The target is the non-specific lipid-transfer protein of Coffea arabica.

Target sequence: MAKTTVHCYVWLIVATALIVRPSKAFDCIGAQQELIPCLSYLQAADPTPSIECCSGAQDVANSANSSKDDLQSACQCLKSAAQTYPDINYDNAKQLPALCNVNLNITIDPNIDCTKL

Starting minibinder sequence: DNAREDRRLFNRLLAKFLSYIRRKYRSKEERRRFAEMLASMSEDEKFDFFRDLFGEEIRGLSDRRLARAFERFLKFLSNFIAQALNN

Predicted complex (target, then binder):
């Protein structure tokens, strides 16, 4: 009687809830905006990153480290974006996480394989 | 020199463009539609867009420096379009 009908209804609700789950995508535009203070260091105009640069790098790292998908998206975002900025010094880019004391397993590197993170 | 000044100019243009995108196209869908519109533009239409957006920053530039700034902007725009349409 009512037990079978309620059981089917519960399964329909659970199945529906599992079908649609919005994923949080890494915000590539926002990440680039956060890293604007880093450009003078990344372009070798300044020898060290500013406080504002390191703060932005930490925010980007927090977003990138949220999941493996976010880390791969951040990697692709930064790899592609760097090719559009003039005069990026990739040695400085490699040192940026350590200089800012930021835990981030990606660097701005034209040869990085973002699928192997 | 002019190379350093051109780099600093372009950094300001990109900062303004990133802020423009975040202010006017807040969702992934809105950015995809904006990218579709940009992709449909001719180079002349993109140049009009560039001048409208950056009129203050490009005032007084020589033709050579203006062309370089626009070429760099087009490269950035192509990357933005590719990311917005494919992601």
């Amino acid at each position: 009687m009512a037990k079978t009908t309620v059981h089917c209804y519960v399964w329909l609700i659970v199945a529906t809830a599992l079908i649609v789950r919005p994923s949080k995508a890494f915000d590539c535009i926002g990440a680039q905006q956060e890293l604007i203070p880093c450009l003078s260091y990344l372009q070798a105009a300044d020898p060290t990153p500013s406080i504002e640069c390191c703060s932005g790098a930490q925010d980007v790292a927090n977003s990138a480290n949220s999941s493996k998908d976010d880390l791969q998206s951040a990697c692709q975002c930064l790899k592609s974006a760097a090719q559009t900025y003039p005069d990026i010094n990739y040695d400085n880019a490699k040192q940026l996480p350590a200089l800012c004391n930021v835990n981030l397993n990606i660097t701005i590197d034209p040869n990085i394989d973002c699928t192997k993170l | 020199d002019n190379a350093r000044e051109d780099r600093r100019l372009f950094n300001r243009l990109l900062a303004k463009f990133l802020s423009y995108i975040r202010r006017k196209y807040r969702s992934k869908e809105e950015r995809r539609r904006f990218a579709e519109m940009l992709a449909s533009m001719s180079e002349d239409e993109k140049f009009d867009f560039f001048r409208d957006l950056f009129g203050e920053e490009i005032r007084g530039l020589s033709d050579r420096r203006l062309a370089r700034a626009f070429e760099r902007f087009l490269k950035f725009l192509s990357n933005f379009i590719a990311q917005a349409l494919n992601n």

Every structure and binding outcome described here was predicted by computation, not measured.

The first variant changed the starting binder, the initial reference, by Tyr25→Phe in a loop and Lys46→Leu in helix 3. Neither original residue touched the target steadily. The variant underperformed in silico. The new residues made no steady contact either, and although the binder shifted position, the contacts do not explain the loss.

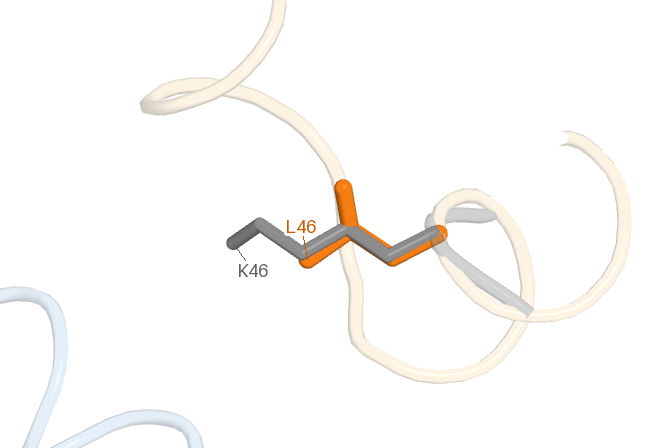
Binder Lys46→Leu, with the old binder laid onto the new pose: old side chains are gray, new ones orange and target residues blue, though none is near enough here. In every panel, a dashed line is a polar contact in that particular model; some don't hold up in repeat predictions, and the text doesn't count them.

Leu18→Phe in helix 1 came with Asn79→Arg and Gln83→Arg in helix 4. Leu18 had rested on target Ile29, Gln32 and Ile36, and Asn79 on target Ser80 and Thr84, while binder Gln83 only grazed the surface. The combination was predicted to be severely damaging. Phe18 added target Gln33 and Arg83 hydrogen-bonded to target Gln32, but Arg79 lost target Ser80, and binder Arg7 lost its salt bridge to target Asp87. The larger side chains may have displaced helix 1.

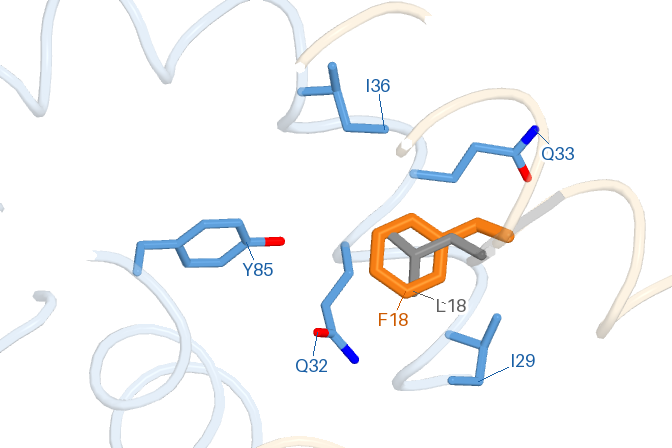
Binder Leu18→Phe among target Ile29, Gln32, Gln33, Ile36 and Tyr85.

Next came Arg22→Leu in helix 1, Arg31→Gln in helix 2 and Leu77→Val in helix 4. Both arginines had paired with target Asp27 and touched Ile29; binder Leu77 had no steady partner. The changes were predicted to be tolerated, without displacing the reference. Both salt bridges disappeared, but Leu22 lay against target Ile29, Gly30 and Gln33, and this packing may have compensated.

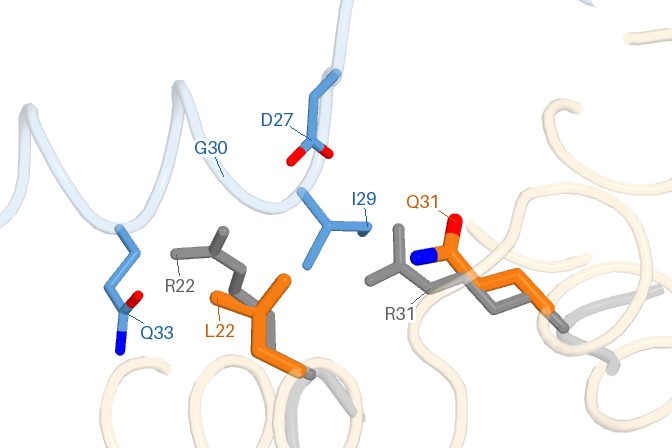
Binder Arg22→Leu and Arg31→Gln beside target Asp27, Ile29, Gly30 and Gln33.

Another variant combined Leu14→Tyr, Arg22→Asp and Lys75→Gln. The old residues had respectively touched target Tyr85, paired with Asp27 and hydrogen-bonded to the backbone of target Gln83. Binding was predicted to weaken. Tyr14 gained a hydrogen bond to target Gln32 and Gln75 kept the backbone bond, but Asp22 reached only target Gln33, and binder Ala15 and Leu18 left target Ile36. Repulsion from target Asp27 plausibly contributed.

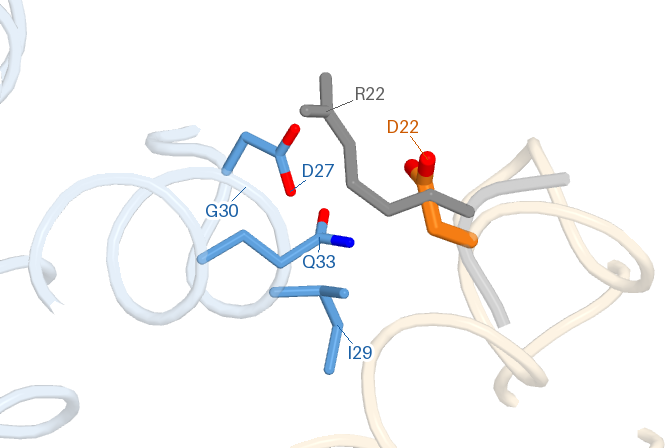
Binder Arg22→Asp near target Asp27, Ile29, Gly30 and Gln33.

Ala15→Asp, Phe76→Ser and Gln83→Tyr replaced an alanine on target Ile36, a ring spanning target Gln32, Thr84 and Tyr85, and a marginal glutamine. This set was predicted to be damaging. Asp15 hydrogen-bonded to target Gln33 and Tyr83 met target Cys28, Cys77 and Ser80. These gains apparently could not offset losing the ring's packing and binder Arg7's salt bridge.

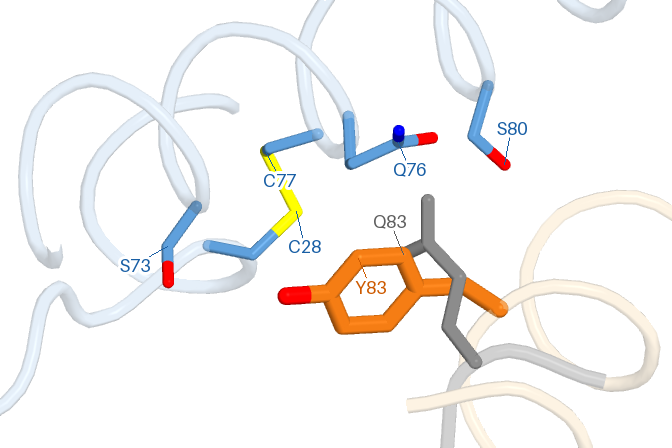
Binder Gln83→Tyr with target Cys28, Cys77 and Ser80.

Leu14→Ile and Phe76→Ile altered residues that both leaned on target Tyr85. The variant matched the reference in silico and was not kept. Ile14 touched target Thr84 and Tyr85, while Ile76 scarcely reached Thr84. The ring thus seemed dispensable here, perhaps because of new contacts, including a hydrogen bond from binder Arg72 to the backbone of target Thr84.

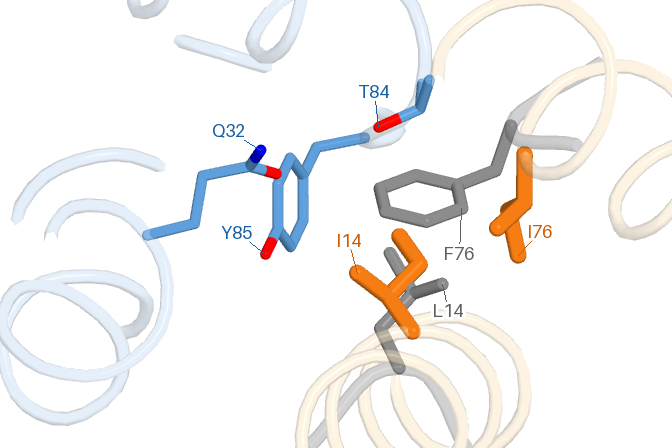
Binder Leu14→Ile and Phe76→Ile with target Gln32, Thr84 and Tyr85.

Phe10→Leu, Arg31→Glu and Lys75→Glu changed the partners of target Pro86, Asp27 and the Gln83 backbone, respectively. They were predicted to weaken binding greatly. Leu10 still met the proline, but the glutamates preserved neither the salt bridge nor the backbone bond. A carboxylate repels aspartate and cannot donate a hydrogen bond, so the charge reversals were the likelier causes.

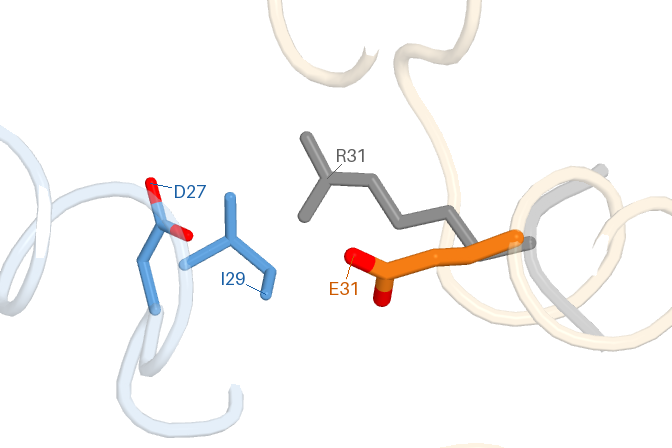
Binder Arg31→Glu beside target Asp27 and Ile29.

Arg22→Leu and Arg31→Gln again replaced the partners of target Asp27, now with Arg72→Leu in helix 4, where arginine had lain against target Pro86. This variant underperformed in silico. Leu22 packed as it had earlier, but Leu72 found no lasting contact. Since the shared changes had been tolerated before, the change at position 72 was the probable cause.

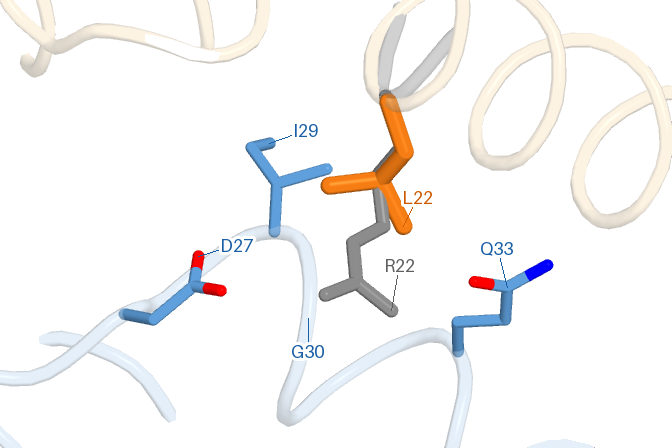
Binder Arg22→Leu with target Asp27, Ile29, Gly30 and Gln33.

Helix 4 then received Arg72→Lys, Phe76→Gln and Asn79→Tyr, at positions that together had covered target Gln32, Ser80 and Thr84 through Pro86. The result was predicted to be highly damaging. Gln76 hydrogen-bonded to target Thr84 and Tyr79 to the backbone of target Cys77, but Lys72 lost the proline. Binder Arg7's salt bridge and Lys75's backbone bond also vanished, and these losses probably outweighed the new bonds.

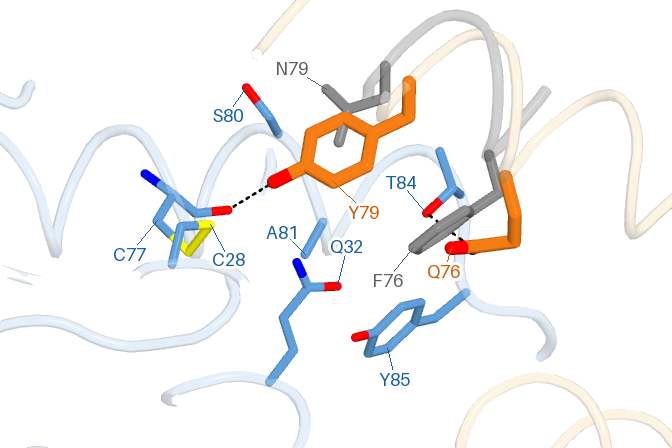
Binder Asn79→Tyr and Phe76→Gln near target Cys77, Ser80, Thr84 and Tyr85.

Arg22→Asn and Phe80→Tyr changed residues that both touched target Ile29. In silico, the pair underperformed by a wide margin. Tyr80 kept that contact, whereas Asn22 held only target Gln33. Asparagine seemingly supplied neither arginine's salt bridge nor leucine's nonpolar packing, although the added hydroxyl at position 80 may also have cost something.

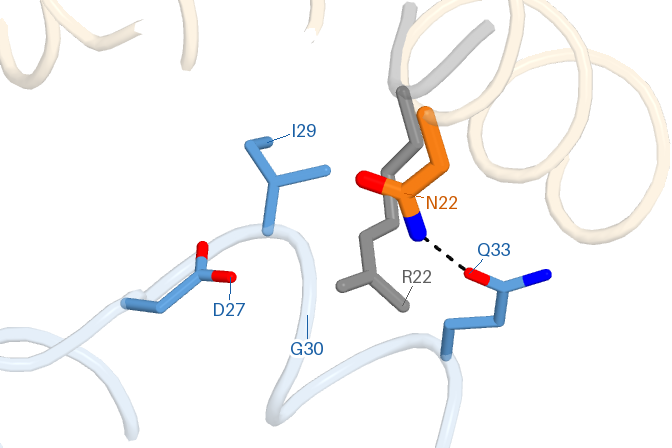
Binder Arg22→Asn beside target Asp27, Ile29, Gly30 and Gln33.

Arg7→Glu was paired with Gln83→Arg. Binder Gln83 had been peripheral, while Arg7 had touched target Gln43 and Pro86 and formed a salt bridge with Asp87. Binding was predicted to weaken sharply, and the binder could not be placed reliably. Repulsion from target Asp87 was a reasonable suspect, but Arg83 had also appeared in an earlier large loss.

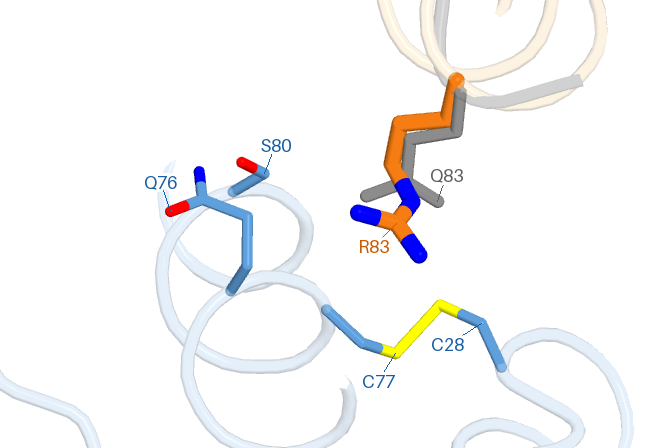
Binder Gln83→Arg, laid onto the reference pose, near target Cys28, Gln76, Cys77 and Ser80.

Leu14→Ala shortened a helix 1 side chain on target Tyr85, while Arg51→Asp and Asp63→Glu changed positions in helices 3 and 4 without steady contacts. The variant outperformed the starting design in silico and became the reference. Ala14 still touched target Tyr85, binder Phe10 joined it, Leu18 reached target Gln33, and binder Gln83 hydrogen-bonded to target Gln32. Alanine may have let helix 1 settle closer, though no change was tested alone.

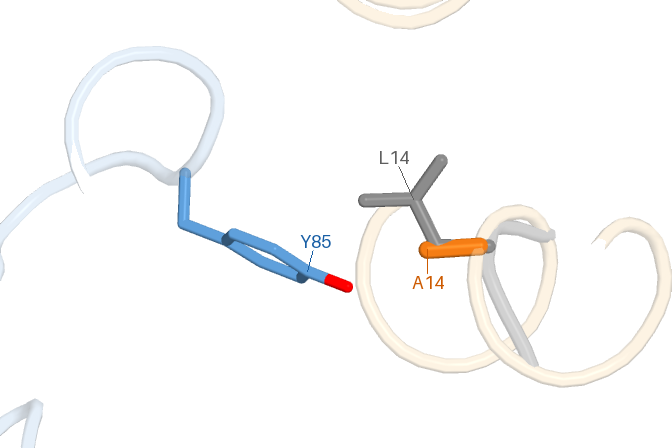
Binder Leu14→Ala against target Tyr85.

On this background came Leu18→Tyr and Ser19→Tyr. The leucine had sat among target Ile29, Gln32, Gln33 and Ile36, and the serine had hydrogen-bonded to Gln33. The pair was predicted to be very damaging. Tyr18 added a hydrogen bond to target Gln32, but Tyr19 had no steady partner, and binder Ala15 and Ile21 lost their packing. The rings probably crowded a closely fitting helix face.

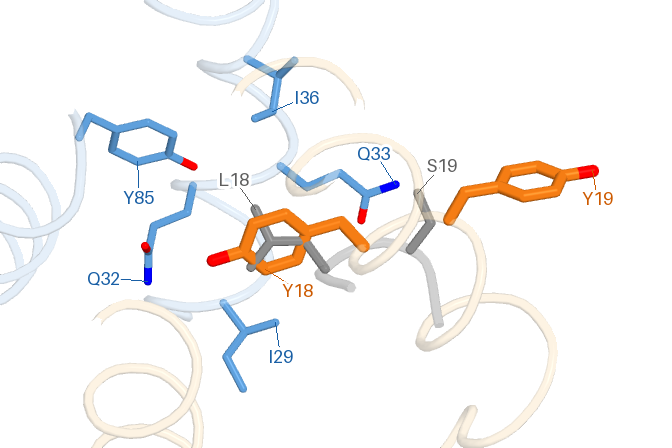
Binder Leu18→Tyr and Ser19→Tyr with target Ile29, Gln32, Gln33 and Ile36.

Leu18→Ser and Lys75→Tyr replaced the same central leucine and the lysine bonded to the backbone of target Gln83. The variant heavily underperformed in silico, with no dependable placement from which to read contacts. Serine was plausibly too small and polar to cover the target's isoleucines, but the tyrosine could have contributed.

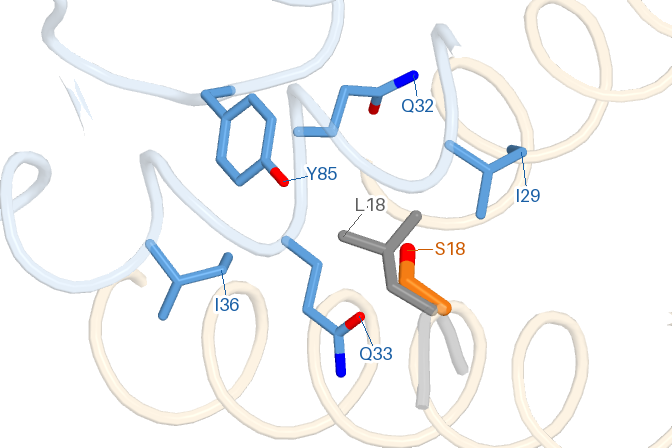
Binder Leu18→Ser, laid onto the reference pose, among target Ile29, Gln32, Gln33 and Ile36.

Arg22→Leu returned alongside Lys24→Glu. Arg22 had paired with target Asp27 and touched Ile29, Gly30 and Gln33; binder Lys24 had no lasting contact. The changes were predicted to be advantageous, and both entered the reference. Leu22 retained the packing without the polar bonds, Glu24 stayed unengaged, and binder Arg31 still paired with target Asp27. Leucine may have suited this largely nonpolar patch, although its effect was not separated from that of Glu24.

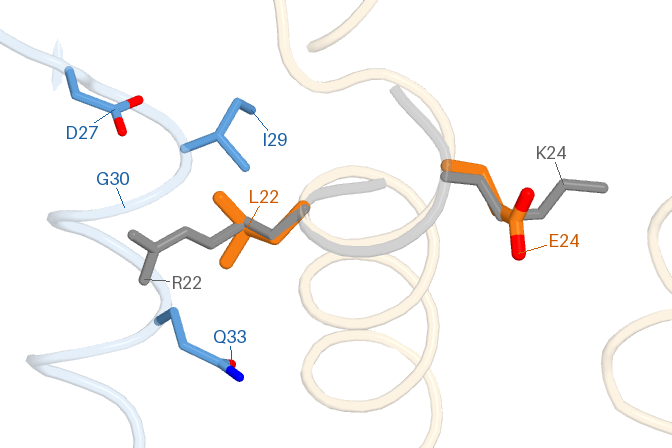
Binder Arg22→Leu and Lys24→Glu with target Asp27, Ile29, Gly30 and Gln33.

Ala14→Glu, Arg72→Asn and Asn79→Leu altered the contacts with target Tyr85, with Pro86, and with Ser80 and Thr84, respectively. They were predicted to weaken binding drastically. No trustworthy arrangement of the complex emerged, so contacts could not explain the result; burying a charge at position 14 was one possibility.

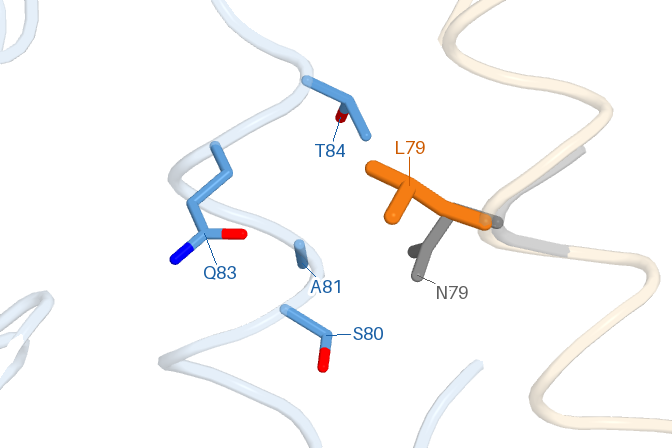
Binder Asn79→Leu, laid onto the reference pose, near target Ser80, Ala81, Gln83 and Thr84.

Ser19→Asn, Arg23→Thr and Lys28→Asp followed. Only the serine had engaged the target, through its hydrogen bond to Gln33. The set was predicted to be tolerated, and the reference stayed. Asn19 merely brushed target Gln33 and the other new residues made no steady contact, suggesting that this bond was not essential.

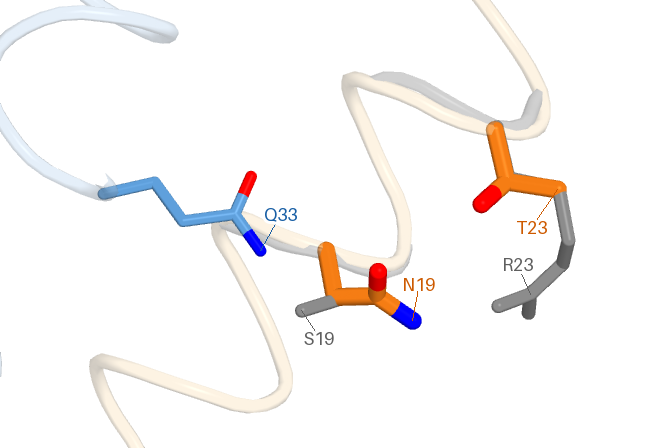
Binder Ser19→Asn and Arg23→Thr with target Gln33.

Ser19→Asn, again replacing a partner of target Gln33, was also combined with Leu77→Val, outside the contact surface. This variant underperformed in silico. Asn19 only skimmed the glutamine, and binder Lys75 lost its backbone bond. That bond had also vanished in the earlier, tolerated variant carrying Val77, so valine may have disturbed helix 4 at a cost that depended on the accompanying changes.

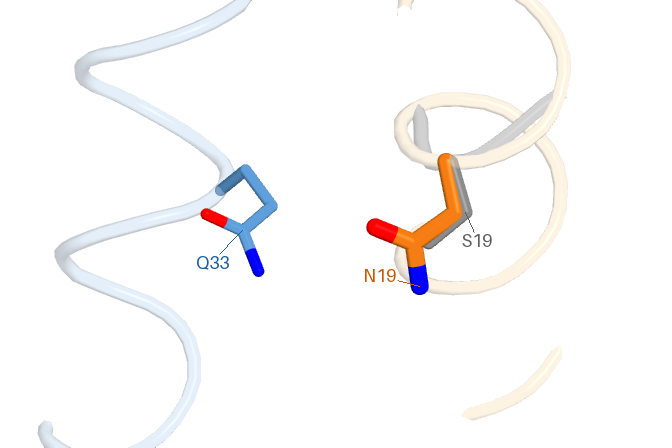
Binder Ser19→Asn beside target Gln33.

The best design carried Leu14→Ala, Arg22→Leu, Lys24→Glu, Arg51→Asp and Asp63→Glu. It far outperformed the starting binder in silico, and its interface was predicted with confidence.

Final sequence: DNAREDRRLFNRLAAKFLSYILREYRSKEERRRFAEMLASMSEDEKFDFFDDLFGEEIRGLSERRLARAFERFLKFLSNFIAQALNN

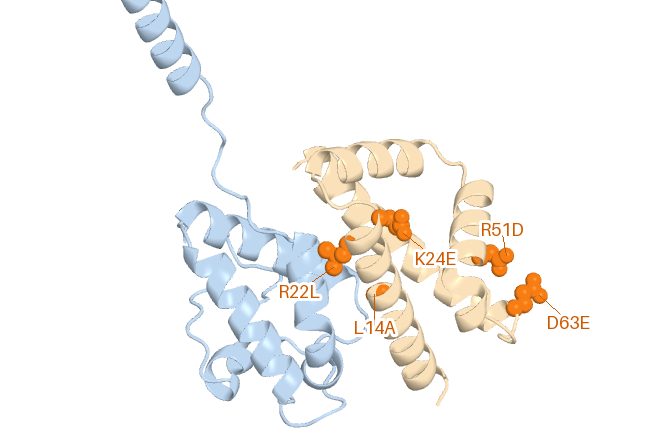
The final complex, with the target pale blue, the binder pale orange and side chains that differ from the start as orange spheres.

For this target, the predictions favored a binder whose helix 1 laid compact nonpolar side chains along the surface: Leu18, Ile21 and Leu22 around target Ile29, Ala15 on target Ile36, and Ala14 beside Phe10 at target Tyr85. Positive charges flanked this strip, with binder Arg7 meeting target Asp87 and binder Arg31 meeting target Asp27. On helix 4, the favored arrangement had the long Arg72 against target Pro86, a hydrogen-bond donor at position 75 for the target's Gln83 backbone, a hydrophobic residue at position 76, Asn79 on target Ser80 and Thr84, and Phe80 on target Ile29.

Because changes always came in groups, the warnings for individual positions remain inferences. The predictions disfavored acidic residues at binder positions 7, 14, 15, 22, 31 and 75, aromatic rings or serine at position 18, and short polar residues at position 22. Above all, they favored preserving close packing, since a new hydrogen bond seldom made up for losing it.